# Antibody Fv design against HET-E-1

The target is vegetative incompatibility protein HET-E-1 from Ceratocystis lukuohia, possibly a single domain of it.

Target sequence: MPPQTWLSKEEETKRHQAEVENTLPGTLVAYSDGSKDASGNAGAGWAIIEDGATREVYHIALGKWMEVADADAVGALEATKRATACEGAREIRLCLDNRGVVDRLRNAATKNSTSEESVDETRRILKVWADKTPGRLARVL

Starting Fv, numbered sequentially along each chain: VH: EVQLQQSGAELVKPGASVKLSCTSSGFTSIRSSFQWVKQRPEEGLEWIGRILLSSGDTKYDPKFQGKATITVDTSSNTAYLQLNSLTSEDTALYYCTRSSASIPAGFGYWGQGTLVTVSA VL: DIQMTQSPASLSASVGETVTITCRASGNIIRLLSWFQQKQGKSPQLLVYSASNLADGVPSRFSGSGSGTQYSLKINSLQPEDFGTYYCQHGASPPYTFGGGTKLEIK

All structures and binding effects here come from computation, and none has been measured.

Trial 1. VH R31D with VL I30R is predicted to impair binding severely. In the parent, VH R31 hydrogen-bonds to target T27, while VL I30 lies against target Y31, G45, W46 and V57. The variant cannot be placed reliably. A shorter, oppositely charged residue at the first site or a charge on the largely nonpolar second site could be responsible.

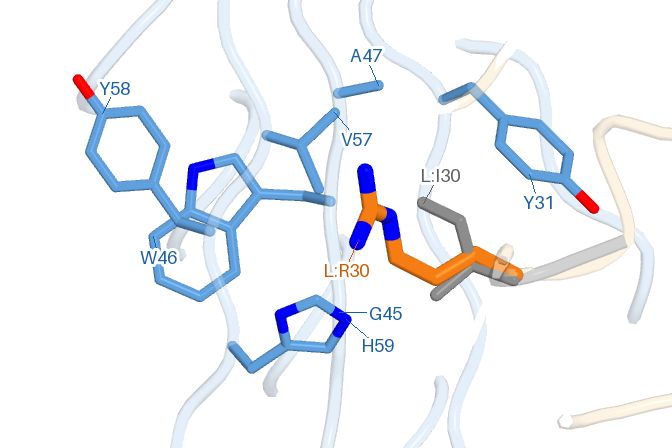
VL I30R, overlaid on the parent's pose near target Y31, G45, W46 and V57, with the old side chain gray, the new one orange and target residues blue. Here and below, any dashes link polar atoms that lie close in one sampled model; only those that persist from model to model count as bonds in the text.

Trial 2. With VH L52T and VH S99R, the modelled interaction gets much weaker. VH L52 rests on target E50, D51 and R55, and VH S99 hydrogen-bonds to the target D51 backbone beside G52. No dependable pose emerges for the variant. Arginine may crowd this target loop, though threonine may also give up useful packing.

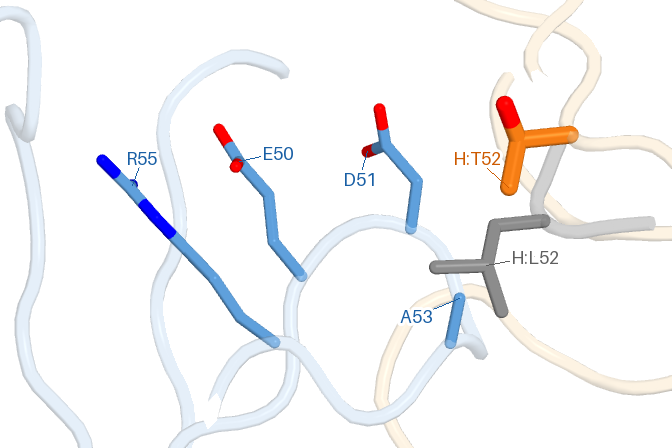
VH L52T with target E50, D51, A53 and R55.

Trial 3. VH L53I plus VH S99T leaves predicted binding about the same, and the parent stays. Both keep their hydrogen bonds to target D51, and VL I30 adds contact with target A47. VH 53 bonds through its backbone and threonine retains serine's hydroxyl, which probably explains the tolerance.

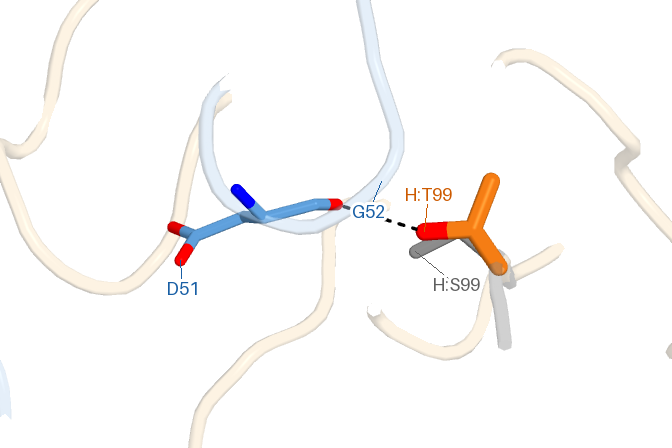
VH S99T beside target D51 and G52, with the parent overlaid on the new pose.

Trial 4. VL I30P and VL A92V together weaken the modelled interaction. The parent uses the backbones of these residues to hydrogen-bond to target Y31 and T54, respectively. Proline lacks an amide hydrogen and restricts the loop, while valine adds bulk. Either could interfere, but the variant's position is too uncertain to tell.

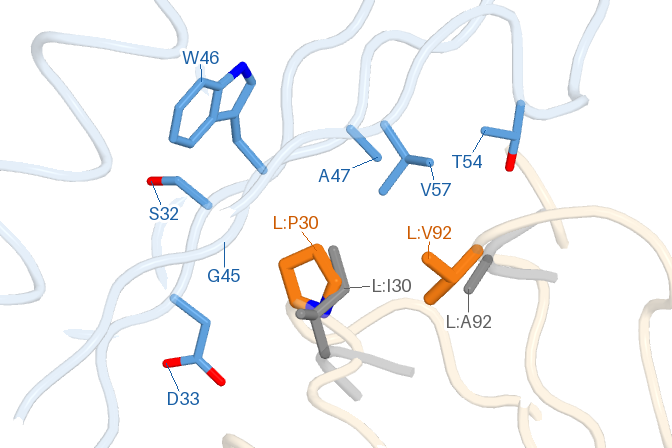
VL I30P and VL A92V with target residues including G45, W46, T54 and V57.

Trial 5. The pair VH R50E and VH L52G is predicted to impair binding. VH R50 hydrogen-bonds to the target T54 backbone, a donor role that glutamate cannot fill, and glycine removes the side chain resting on target E50, D51 and R55. Both are plausible causes, although the model settles on no clear arrangement.

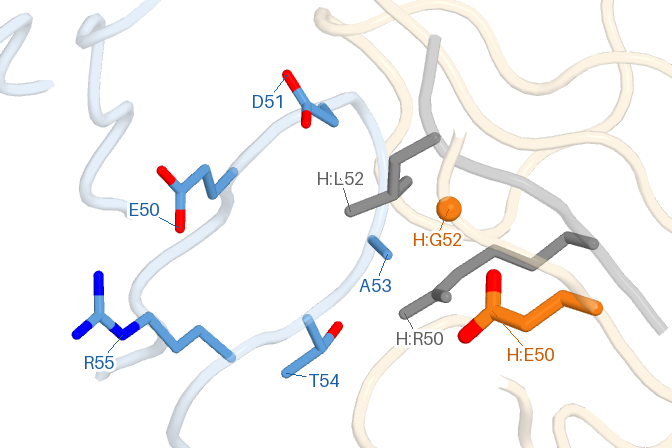
VH R50E and VH L52G with target E50, D51, A53, T54 and R55.

Trial 6. VL N28H makes little difference to predicted binding and is not kept. Histidine lies against target H59 just as asparagine does, so the ring appears to add nothing useful.

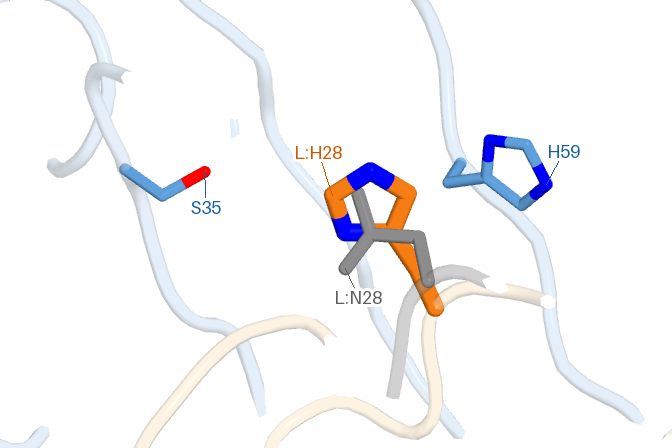
VL N28H near target S35 and H59.

Trial 7. After VH S33R, the modelled interaction is far weaker. Serine sits against target D51 and hydrogen-bonds to its backbone through both main chain and hydroxyl. Arginine might seem suited to an acidic neighbor, but it yields no trustworthy pose. The likely reason is that this close backbone pairing leaves no room for a long side chain.

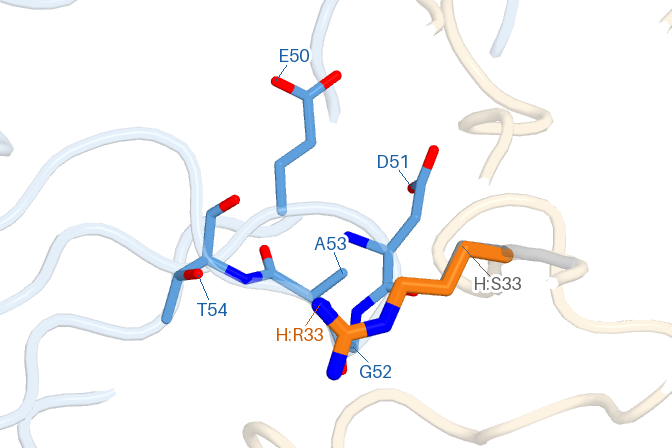
VH S33R overlaid on the parent's pose beside target residues E50 through T54.

Trial 8. VH S99G leaves the modelled interaction essentially unchanged, so serine stays. Its contacts with target D51 and G52 disappear, while VH S55 gains a hydrogen bond to target E50. Since glycine and threonine are both tolerated, small size may matter more at VH 99 than the hydroxyl.

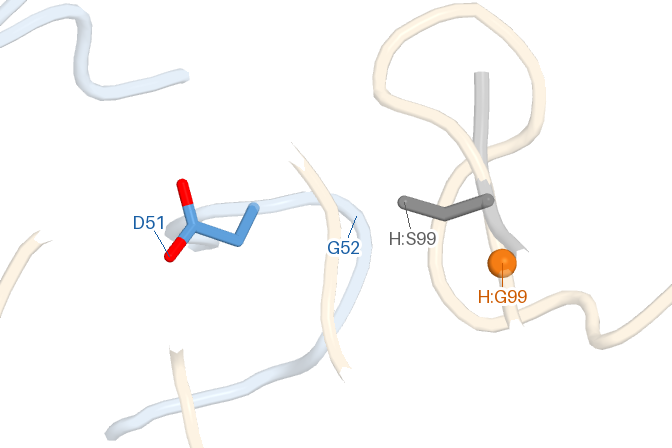
VH S99G beside target D51 and G52.

Trial 9. Predicted binding holds steady with VH S55N, and the parent is retained. Serine only grazes target E50 and D51, whereas asparagine hydrogen-bonds to target E50. The new bond may simply replace one with water, for little net gain.

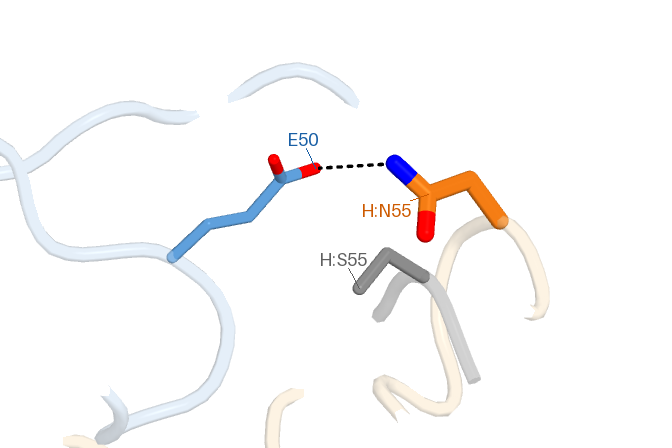
VH S55N beside target E50.

Trial 10. VL S50T is predicted to improve binding, and this variant becomes the parent. Neither serine nor threonine makes a consistent contact with the target in CDR-L2 here, so the contacts do not explain the gain.

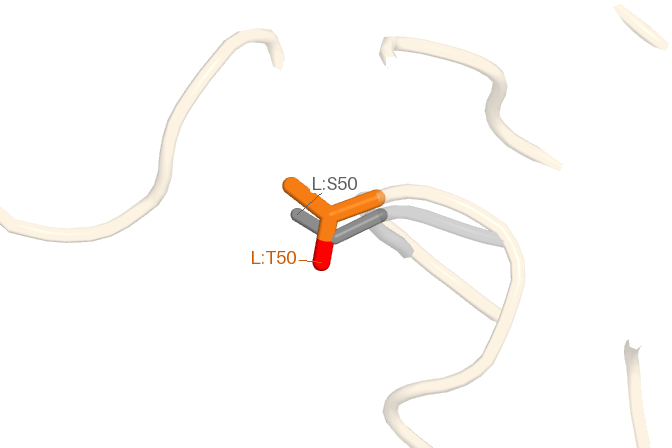
VL S50T, with no target residue close enough to be drawn.

Trial 11. With VL R31Y, the modelled interaction gets stronger, and the change carries forward. Arginine forms salt bridges with target D33 and D97. Tyrosine hydrogen-bonds to target D97 and lies against it and target P2, P3, Y31 and D33. A ring that covers prolines and an aromatic residue while offering a hydroxyl seems to suit this mixed surface better than a charge. Elsewhere, VH F27 and VH S29 reach target E19 and VH P104 meets target V29, while a few contacts lapse, including the VL I30 backbone bond to target Y31.

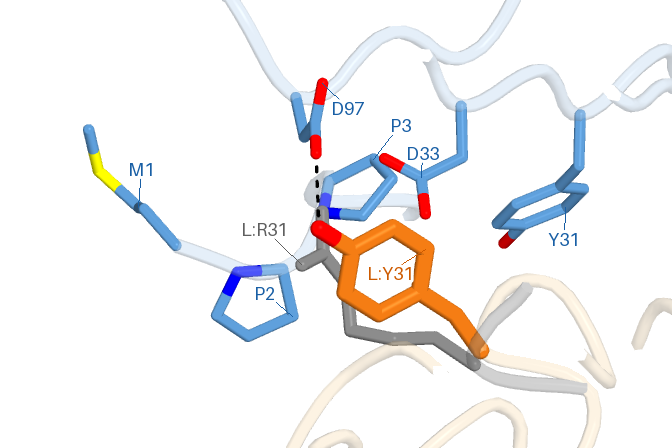
VL R31Y among target P2, P3, Y31, D33 and D97, with the parent overlaid on the new pose.

Trial 12. VH A101Q with VL S52G is predicted to improve binding, and both join the parent. In CDR-H3, alanine only skims the target. Glutamine extends over target G26 and T27 and hydrogen-bonds to the backbones of target P25 and T27, while its own backbone bonds to target E19. Glycine loosens the contact of VL 52 with target P2, which VL A51 now touches. VL T50 gains a hydrogen bond to target Y31, and VL Y31 one to target D33, while a few CDR-H1 contacts fade. Glutamine's reach is an appealing explanation, but neither change is tested alone.

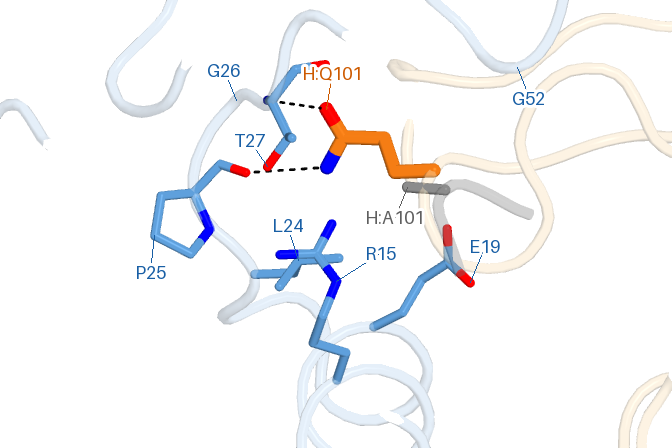
VH A101Q with target residues including E19, P25, G26 and T27.

Trial 13. VL I30V combined with VL Y31I makes the modelled interaction much weaker. Valine keeps contact with target G45 and W46 but loses target Y31 and S32. At VL 31, isoleucine still touches target Y31 and D33 but loses target P2, P3 and D97 and both hydrogen bonds. The pose shifts, and some VH contacts rearrange. Smaller, purely nonpolar side chains appear unable to cover this patch, though their separate effects are unknown.

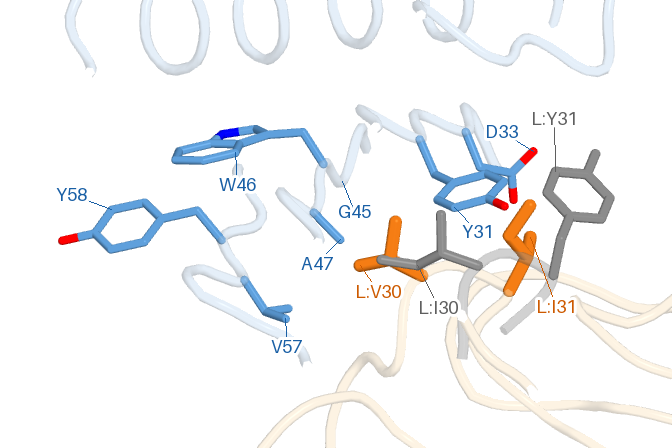
VL I30V and VL Y31I with target residues including Y31, D33, G45 and W46.

Trial 14. VH L52H and VL N28T have no clear net effect on predicted binding, and neither is kept. Histidine trades leucine's packing on target D51 and R55 for contact with target A53 and hydrogen bonds to the target E50 and A53 backbones. Backbone bonds from VH L53 and VH S54 to target D51, and from VL G91 to target T54, are lost, so gains and losses may cancel. VL 28 stays at the margin, close to target H59.

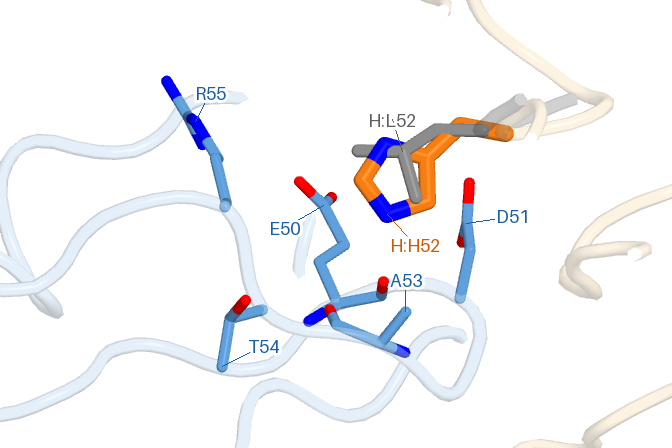
VH L52H with target E50, D51, A53, T54 and R55.

Trial 15. VL Y31K with VL T50S is predicted to impair binding sharply, and the parent stands. Lysine restores salt bridges to target D33 and D97 but gives up the ring's contacts with target P2, P3 and Y31. Serine loses threonine's hydrogen bond and packing with target Y31, and the pose moves. Both changes probably contribute, since tyrosine and threonine each improved the prediction when introduced alone.

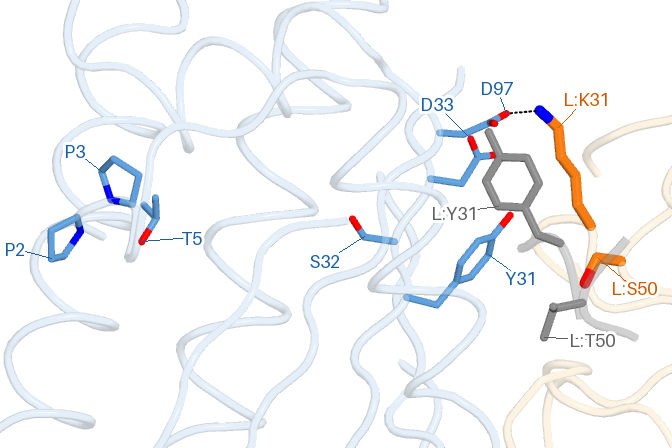
VL Y31K and VL T50S with target residues including P2, P3, Y31, D33 and D97.

The best design is the one from trial 12, carrying VH A101Q, VL R31Y, VL S50T and VL S52G. Its interface is modelled with confidence, and it is predicted to bind far better than the starting Fv.

Final sequence: VH: EVQLQQSGAELVKPGASVKLSCTSSGFTSIRSSFQWVKQRPEEGLEWIGRILLSSGDTKYDPKFQGKATITVDTSSNTAYLQLNSLTSEDTALYYCTRSSQSIPAGFGYWGQGTLVTVSA VL: DIQMTQSPASLSASVGETVTITCRASGNIIYLLSWFQQKQGKSPQLLVYTAGNLADGVPSRFSGSGSGTQYSLKINSLQPEDFGTYYCQHGASPPYTFGGGTKLEIK

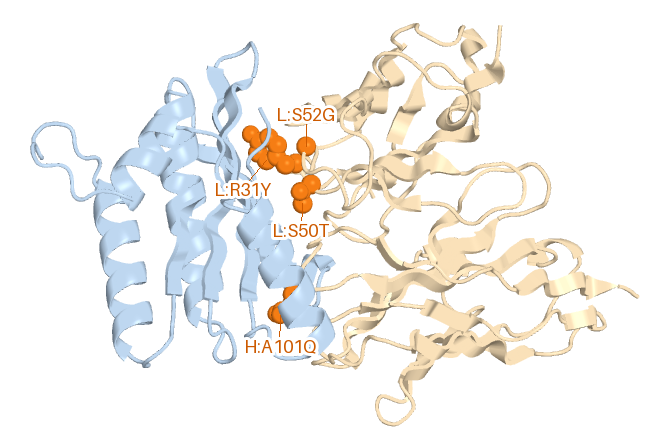
The final complex, with the target pale blue, the binder pale orange and side chains that differ from the start as orange spheres.

Against this target, the predictions favor a close fit to the backbone from target D51 to T54. That means small residues at VH 33 and VH 99, with the hydrogen bonds from VH R50, VH S54, VH A105 and VL Y96 preserved. VH 52 accepts leucine or histidine. Around target Y31, they favor tyrosine at VL 31, spanning the target's N-terminal prolines and its two aspartates, with threonine at VL 50 and isoleucine at VL 30. They also favor glutamine at VH 101, reaching the target P25–T27 backbone, though only as tested alongside glycine at VL 52.

The predictions argue against arginine at VH 33 and against trading the VL 31 ring for a salt bridge. Arginine at VH 99, acidic residues at VH 31 or VH 50, and replacements for VL I30 also look unfavorable, but each is seen only with a second change. The changes tried at VL 28, VH 53 and VH 55 offer no predicted gain.